# A minibinder for the strand and helix face of a PqqD family chaperone

A tryptophan on one of the target's helices marks this site, with a glutamate and a histidine on the same helix and a beta strand alongside. The target is the HPr-rel-A system PqqD family peptide chaperone from an unclassified Thioalkalivibrio.

Target sequence: MSDNALQIVQGVHLRQCGEQWAAFHVGTGDTHLLDAVAGEILHCLRERGPLRRSDLSDCLEWDDAGGGPLAEWVAALLNHRLIREHVECLRGNAD

Starting minibinder, 63 residues: SIRSTIRHAGGWYLLNATKRYPSGQIVTVLTSSKSERRIRRMRRRVIRNFREMSPEETIRAFQ

Predicted starting complex, target first:
Amino acid sequence: MSDNALQIVQGVHLRQCGEQWAAFHVGTGDTHLLDAVAGEILHCLRERGPLRRSDLSDCLEWDDAGGGPLAEWVAALLNHRLIREHVECLRGNAD
Amino acid sequence: SIRSTIRHAGGWYLLNATKRYPSGQIVTVLTSSKSERRIRRMRRRVIRNFREMSPEETIRAFQ
Repeated sequence: MSDNALQIVQGVHLRQCGEQWAAFHVGTGDTHLLDAVAGEILHCLRERGPLRRSDLSDCLEWDDAGGGPLAEWVAALLNHRLIREHVECLRGNAD
Repeated sequence: SIRSTIRHAGGWYLLNATKRYPSGQIVTVLTSSKSERRIRRMRRRVIRNFREMSPEETIRAFQ
């Protein structure tokens, strides 16, 4: 799949509740209840900005990184519009 | 409407369950476990809560 950098969607707010997390999208009012793994992914992206999947895996220090559970988590977060791919605009020169 | 999936990768099972309420509000539960039995039990509990509870009650029950 693509290796574009991933970033947290603007308007998404995170709260940690013990080991669990909640993500709220202020524009839609949607609520996403997350376990520690999903929450740490979003927290990392919020703190460190856009990261490729490989960079994200390093940030999380996962022993079995390499497209397994991380890929499934990323797919789920993309599907729920909590994260998006940061696609460099090829038409946007440095004017 | 209620949708749920369980995906397995790298020894983990990922539950992705979502309900869209008549108000338009969406509540999602994303959680994981290394135990297939545990994640399937969680899915049954989440679906029951979605079916029987308000969005606010479902959120509280998850925590």

The binder's third strand pairs with the target's backbone at Thr31, Leu33 and Asp35. Its first two strands face the target helix bearing Glu72, Trp73 and His80, and its second helix covers target Leu33. All structures and outcomes here are computed, and none is measured in an experiment. Each design is built on and compared with the baseline, the best design so far. Replaced residues always belong to the binder.

## The sheet and the helix beside it

The first design has lysine in place of Leu14, which rests on target Glu72 and Trp73, and phenylalanine in place of Gln25, which grazes target Gly29, Asp30 and Thr31. It ranks far lower. No reliable binding arrangement emerges, so there are no contacts to interpret. Burying a charge at 14 could be costly, but the phenylalanine may also contribute.

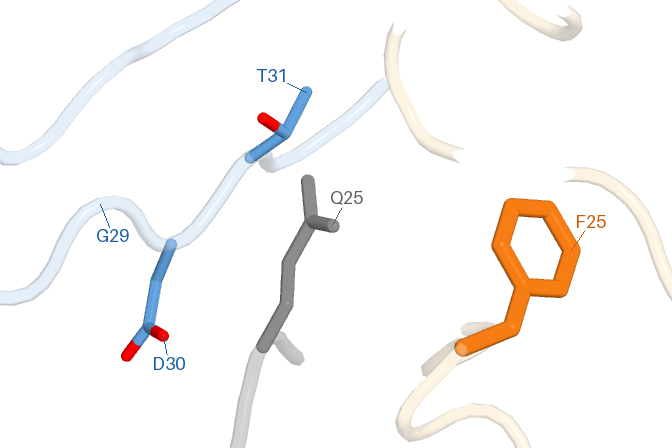
Phenylalanine in place of Gln25, overlaid on the earlier pose near target Gly29, Asp30 and Thr31, with the old side chain gray, the new one orange and target residues blue. These views use one predicted model apiece and draw its polar contacts as dashes; the text follows the consensus of the predictions, so the two can differ.

Valine in place of Ala9 comes with alanine in place of Leu14. Both original residues touch target Glu72, and the leucine also meets Trp73. Predicted affinity falls. Val9 still reaches Glu72, but Ala14 has no lasting contact, and binder Asn16 stops packing against target His80. A methyl group at 14 is probably too small to seat the sheet against the helix.

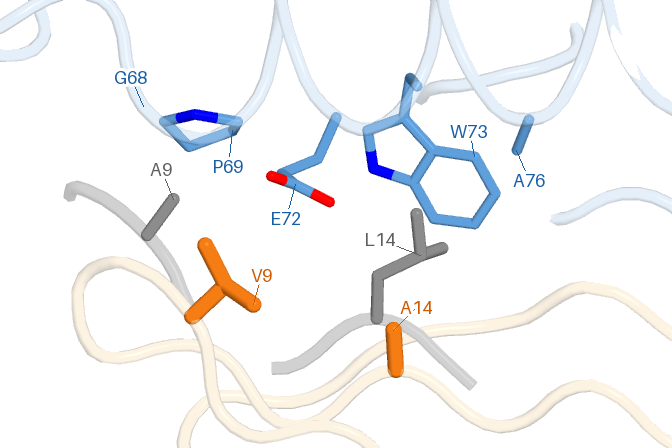
Valine in place of Ala9 and alanine in place of Leu14, beside target Glu72 and Trp73.

The next design puts histidine in place of Ile26, which lies against target Asp30, and tyrosine in place of Ile59, which covers target Thr31 and Leu33. It is a poorer predicted binder. His26 preserves the packing and backbone hydrogen bonds, while Tyr59 keeps Leu33 but trades Thr31 for target Cys17 and Ala22. The ring may fit less well there, though neither replacement is isolated.

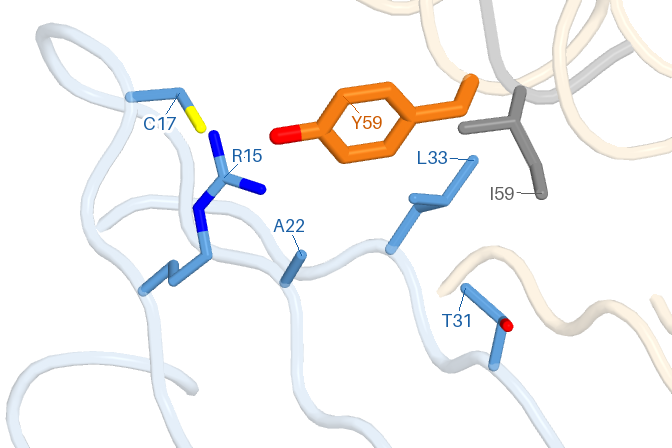
Tyrosine in place of Ile59, among target Cys17, Ala22, Thr31 and Leu33.

Lysine in place of Arg7, which only brushes target Glu72, is paired with tryptophan in place of Phe62, which sits on target Gln20 and Leu33. The design ranks higher and becomes the baseline. Lys7 remains peripheral, whereas Trp62 adds packing against target Leu34 and a hydrogen bond to its backbone. Binder Val27, Leu30 and Thr31 also gain contacts with target Leu33, Trp73 and Asp35, respectively. The indole, broader than a phenyl ring and able to donate a hydrogen bond, is the likelier contributor.

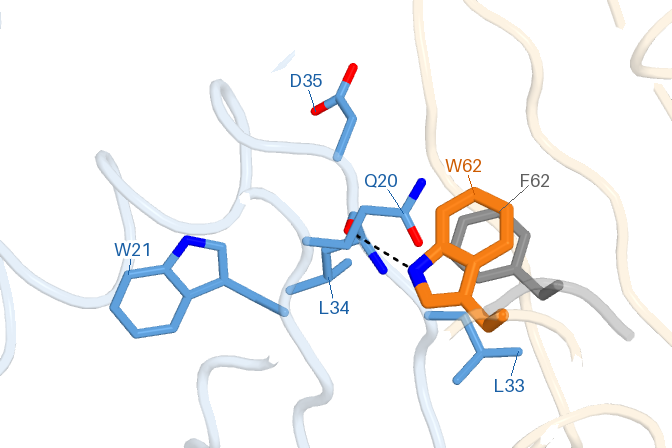
Tryptophan in place of Phe62, near target Gln20, Leu33 and Leu34.

## Along the target's strand

Binder Ser32 hydrogen-bonds to target Asp35 through both backbone and side chain, and Trp62 spans target Gln20, Leu33 and Leu34. With asparagine in place of Ser32 and phenylalanine in place of Trp62, predicted affinity falls sharply. Asn32 lacks the side-chain bond, Phe62 retains only Leu33, and binder Leu30 and Gln63 lose target His80 and Cys17, respectively. Weakening neighboring attachments together plausibly loosens this end of the interface.

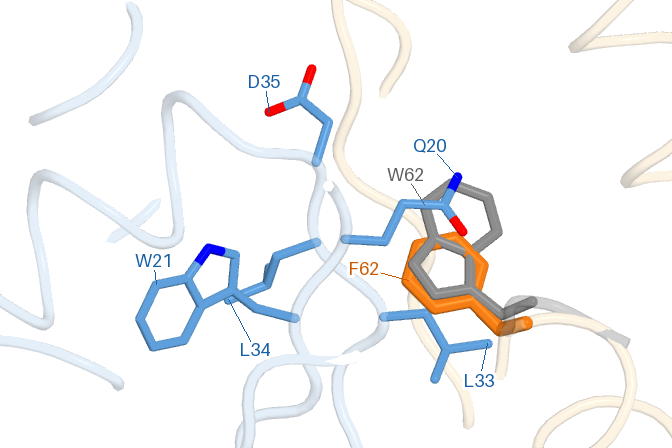
Phenylalanine in place of Trp62, near target Gln20, Leu33 and Leu34.

Methionine in place of Gln25, at the margin by target Gly29 to Thr31, accompanies proline in place of Ile59, over target Thr31 and Leu33. The pair is predicted to be severely damaging, and the binder cannot be placed with confidence. Proline lacks a backbone NH and may disrupt the second helix, although an effect of the methionine cannot be excluded.

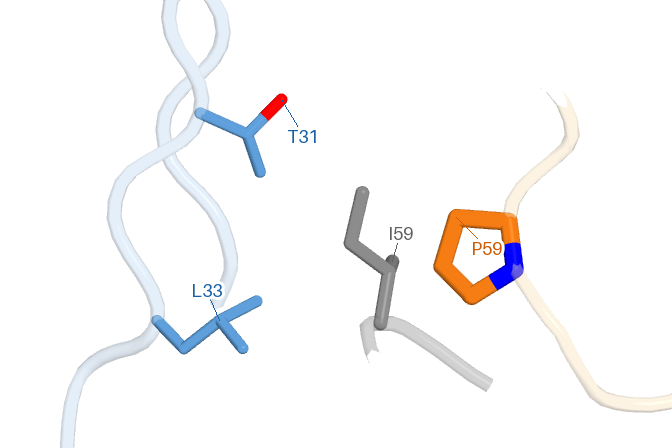
Proline in place of Ile59, overlaid on the earlier pose beside target Thr31 and Leu33.

Another design has histidine in place of Ala9, against target Glu72, and serine in place of Trp62, against target Gln20, Leu33 and Leu34. It is inferior by the score. His9 keeps its partner, but Ser62 hardly reaches the target, and binder Val27 leaves Leu33. New hydrogen bonds from binder Gln25 and Thr28 to target Gly29 and His32 apparently cannot make up for the missing ring.

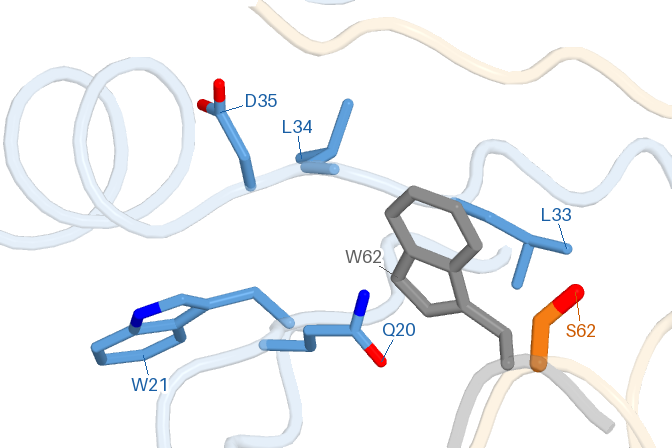
Serine in place of Trp62, near target Gln20, Leu33 and Leu34.

Threonine in place of Ile26 changes the side chain lying on target Asp30, while isoleucine in place of Val46 changes one with no stable target contact. This is a better predicted binder, and both replacements carry forward. Thr26 keeps the strand pairing and adds a side-chain hydrogen bond to Asp30, while Ile46 stays off the interface. A hydroxyl probably suits the carboxylate better than a hydrocarbon does, and threonine retains the beta branching that strands favor.

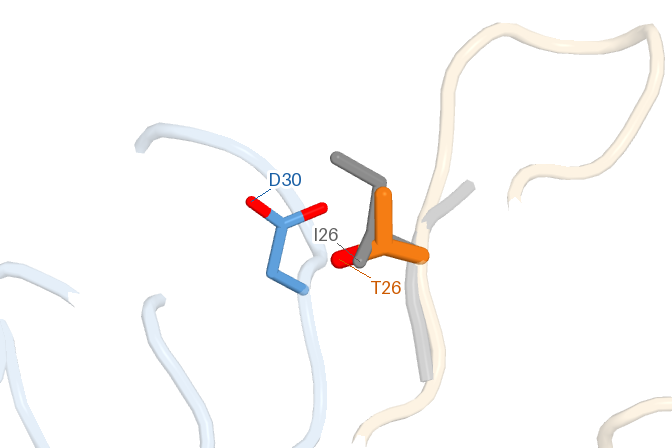
Threonine in place of Ile26, beside target Asp30.

## The rim and the center of the interface

One design combines arginine in place of Lys7, phenylalanine in place of Trp12 and glutamate in place of binder Thr31. The old residues respectively skim target Glu72, rest on Pro69 and hydrogen-bond to Asp35. The combination ranks lower. Arg7 forms a salt bridge with Glu72, and Phe12 stays on Pro69. Glu31 bonds to target Gln20 but brings its negative charge close to Asp35, and binder Trp62 loses its bond to target Leu34. Repulsion and the lost bonds may outweigh the salt bridge.

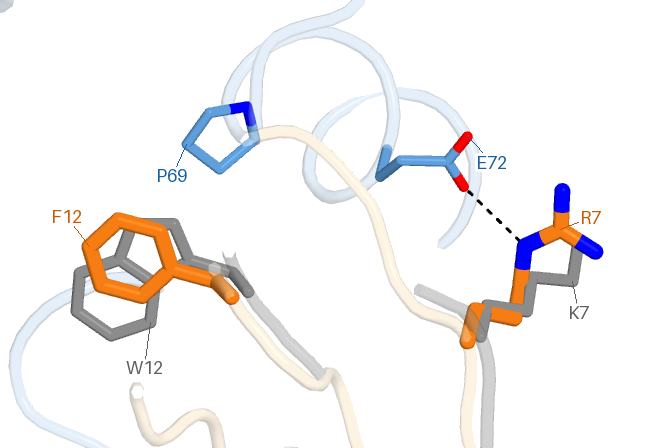
Phenylalanine in place of Trp12 and arginine in place of Lys7, by target Pro69 and Glu72.

Alanine in place of Ile59, which contacts target Thr31 and Leu33, is tried with glutamate in place of Gln63, which contacts target Cys17. Predicted affinity falls. Glu63 holds on to Cys17, but Ala59 makes only glancing contact with Leu33. Lost hydrophobic packing is the simplest explanation, though the added charge could also matter.

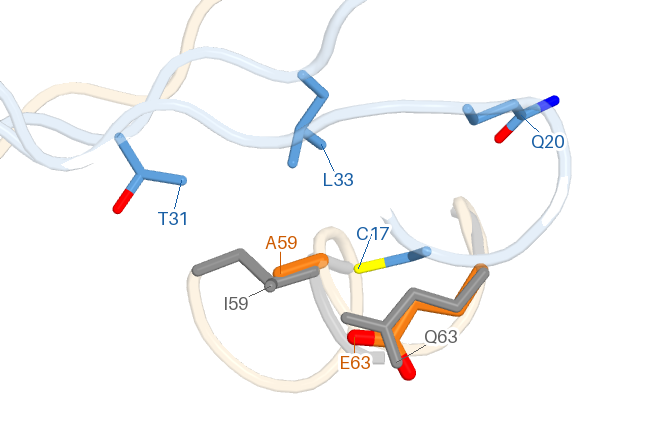
Glutamate in place of Gln63 and alanine in place of Ile59, with target Cys17, Thr31 and Leu33.

Binder Leu30 nestles among target Leu34, Trp73 and His80. Alanine in place of Leu30 comes with alanine in place of Lys7, loosely beside target Glu72, and leucine in place of Ile59, on target Thr31 and Leu33. The result is a poorer predicted binder. Ala30 keeps its backbone pairing but packs against Trp73 alone, Ala7 is out of contact, and Leu59 exchanges Thr31 for target Phe24. An underfilled space at 30 is a likely cost.

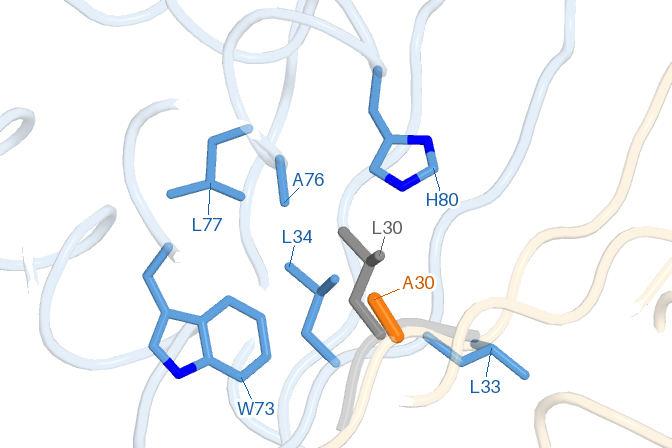
Alanine in place of Leu30, facing target Leu34, Trp73 and His80.

Next come aspartate in place of Asn16, which packs against and hydrogen-bonds to target His80, and arginine in place of Asn49, which has no persistent target contact. The design is superior by the score and becomes the baseline. Asp16 makes the same contacts and Arg49 gains none, so contacts alone do not explain the improvement. A carboxylate may be a stronger partner for the histidine.

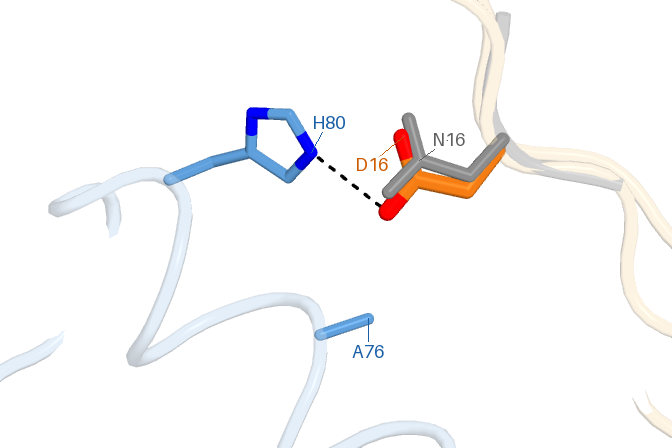
Aspartate in place of Asn16, near target Ala76 and His80.

Methionine in place of Leu14, on target Glu72 and Trp73, is combined with tryptophan in place of Leu30, among target Leu34, Trp73 and His80. Predicted affinity drops steeply. Met14 keeps the same partners, and Trp30 additionally reaches target His32, Ala76, Leu77 and Leu82. However, binder Thr28 loses target His80, and binder Thr31 loses target Asp35. The large ring may wedge its neighbors away, so that its extra contacts come at the expense of overall fit.

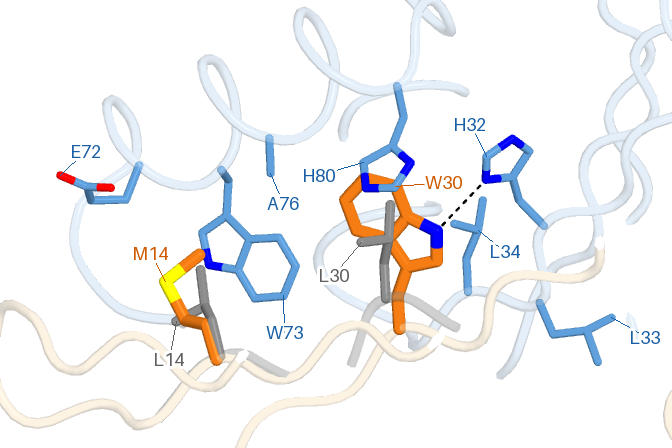
Tryptophan in place of Leu30 and methionine in place of Leu14, with target His32, Leu34, Trp73 and His80.

Glutamate in place of Asp16, the partner of target His80, accompanies tyrosine in place of Trp62, which lies on target Gln20, Leu33 and Leu34. This design ranks far below the baseline. Glu16 maintains the histidine contacts and binder Thr26 gains packing against target Asp30, but Tyr62 does not reach Leu34. Like phenylalanine, tyrosine seems unable to cover the surface that the indole does.

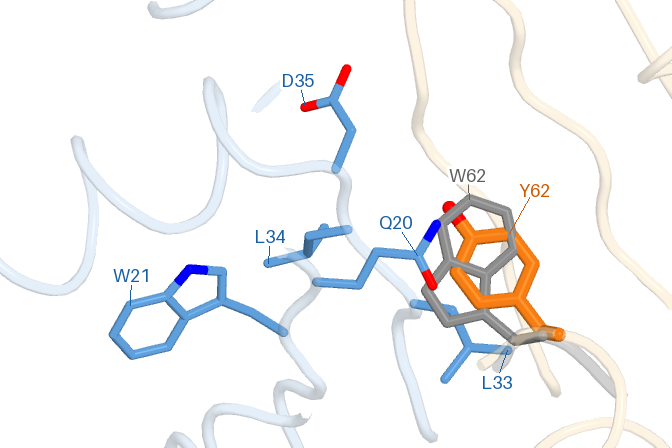
Tyrosine in place of Trp62, near target Gln20, Leu33 and Leu34.

## The Gly29 end of the target's strand and the helix face

A further design has phenylalanine in place of Lys7, asparagine in place of Gln25 and isoleucine in place of Leu30. The lysine grazes target Glu72, the glutamine grazes target Gly29 and Asp30, and the leucine meets target Leu34, Trp73 and His80. Together the replacements are predicted to be damaging. Phe7 finds no stable partner, Asn25 settles on Gly29, and Ile30 loses Trp73. Branching closer to the backbone may fill the space at 30 less well.

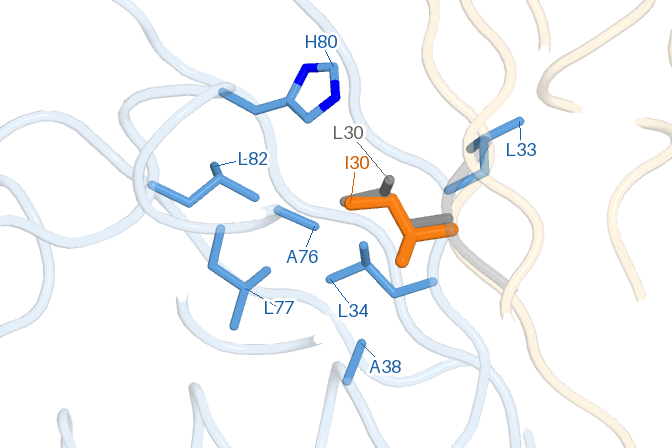
Isoleucine in place of Leu30, among target Leu34, Ala76, Leu77 and His80.

Glutamate in place of Asp16, at target His80, now comes with arginine in place of Gln25, which lightly touches target Gly29 and Asp30. The ranking is essentially unchanged, and the baseline stays. Glu16 keeps the hydrogen bond without the packing, Arg25 rests on Gly29, and binder Gln63 shifts from target Cys17 to Gln20. Unless the arginine masks a penalty, glutamate is tolerated, which points to Tyr62 as the main cause of the earlier large fall.

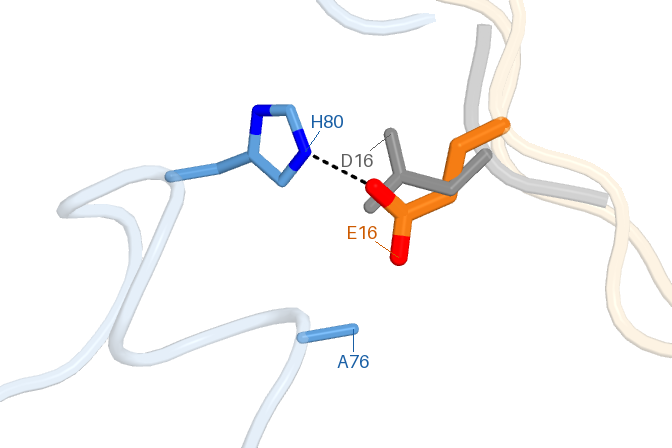
Glutamate in place of Asp16, near target Ala76 and His80.

Arginine in place of Trp12, isoleucine in place of Leu14 and valine in place of Thr58 are tried together. The tryptophan rests on target Pro69, the leucine on Glu72 and Trp73, and the threonine just reaches Leu33. Predicted affinity rises, and all three enter the baseline. Arg12 leaves Pro69 and skims target Val37 and Trp73, while the other two keep their partners. The contacts offer no clear cause, though isoleucine's preference for strands or arginine's charge near an acidic surface might help.

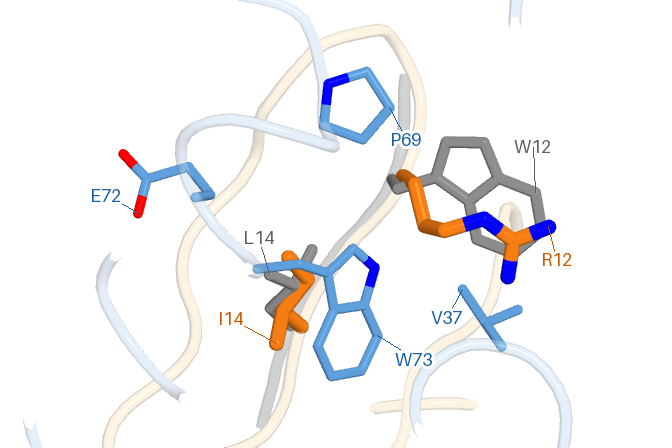
Isoleucine in place of Leu14 and arginine in place of Trp12, with target Val37, Pro69, Glu72 and Trp73.

Glutamine in place of Thr18 and threonine in place of Gln25 alter residues in faint contact with target His80 and Gly29, respectively. The pair is predicted to be tolerated but brings no gain, so the baseline stands. Gln18 remains marginal and Thr25 lies against Gly29, suggesting that these small polar exchanges matter little at the rim.

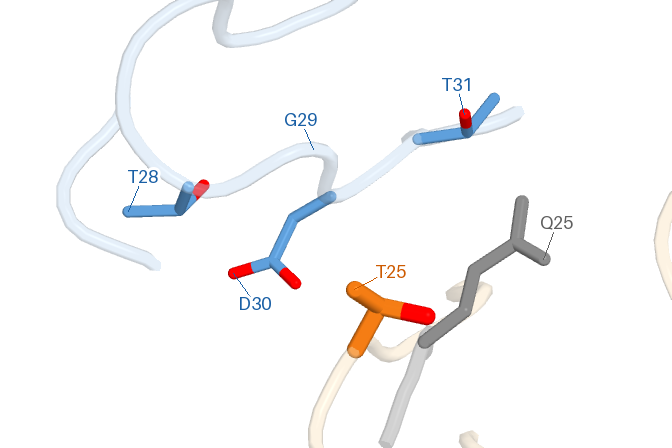
Threonine in place of Gln25, beside target Gly29, Asp30 and Thr31.

## The whole interface

The best design overall is the baseline carrying Lys7, Arg12, Ile14, Asp16, Thr26, Ile46, Arg49, Val58 and Trp62. It ranks far higher than the start, and its interface is predicted with confidence.

Final sequence: SIRSTIKHAGGRYILDATKRYPSGQTVTVLTSSKSERRIRRMRRRIIRRFREMSPEEVIRAWQ

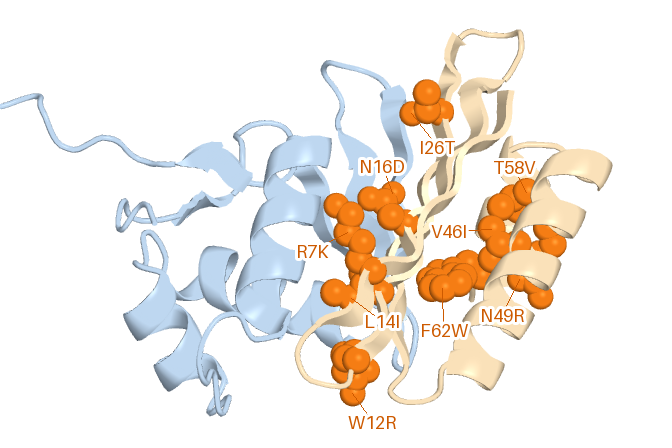
The final complex, with the target pale blue, the binder pale orange and side chains that differ from the start as orange spheres.

Every design changes several residues, so preferences at single positions are inferences. The predictions favor a binder strand paired with the target's backbone from Thr31 to Asp35, with small hydroxyl side chains at its ends: threonine at 26 for target Asp30, and threonine at 31 and serine at 32 for target Asp35. Between them, leucine at 30 fits against target Leu34 and His80. Over target Leu33, they favor isoleucine at 59 and, most consistently, tryptophan at 62. Facing the target helix, they favor a branched hydrophobic residue at 14 for Trp73 and a hydrogen-bond acceptor such as aspartate at 16 for His80.

The lower-ranked designs suggest avoiding lysine or alanine at 14, a smaller, bulkier or differently branched residue at 30, a negative charge at 31, proline, alanine or tyrosine at 59, and smaller substitutes for tryptophan at 62. Position 25 appears to accept polar replacements, whereas both designs with a hydrophobic residue there lack a reliable pose. Across the site, the predictions favor side chains that fit their space while leaving their neighbors' contacts intact.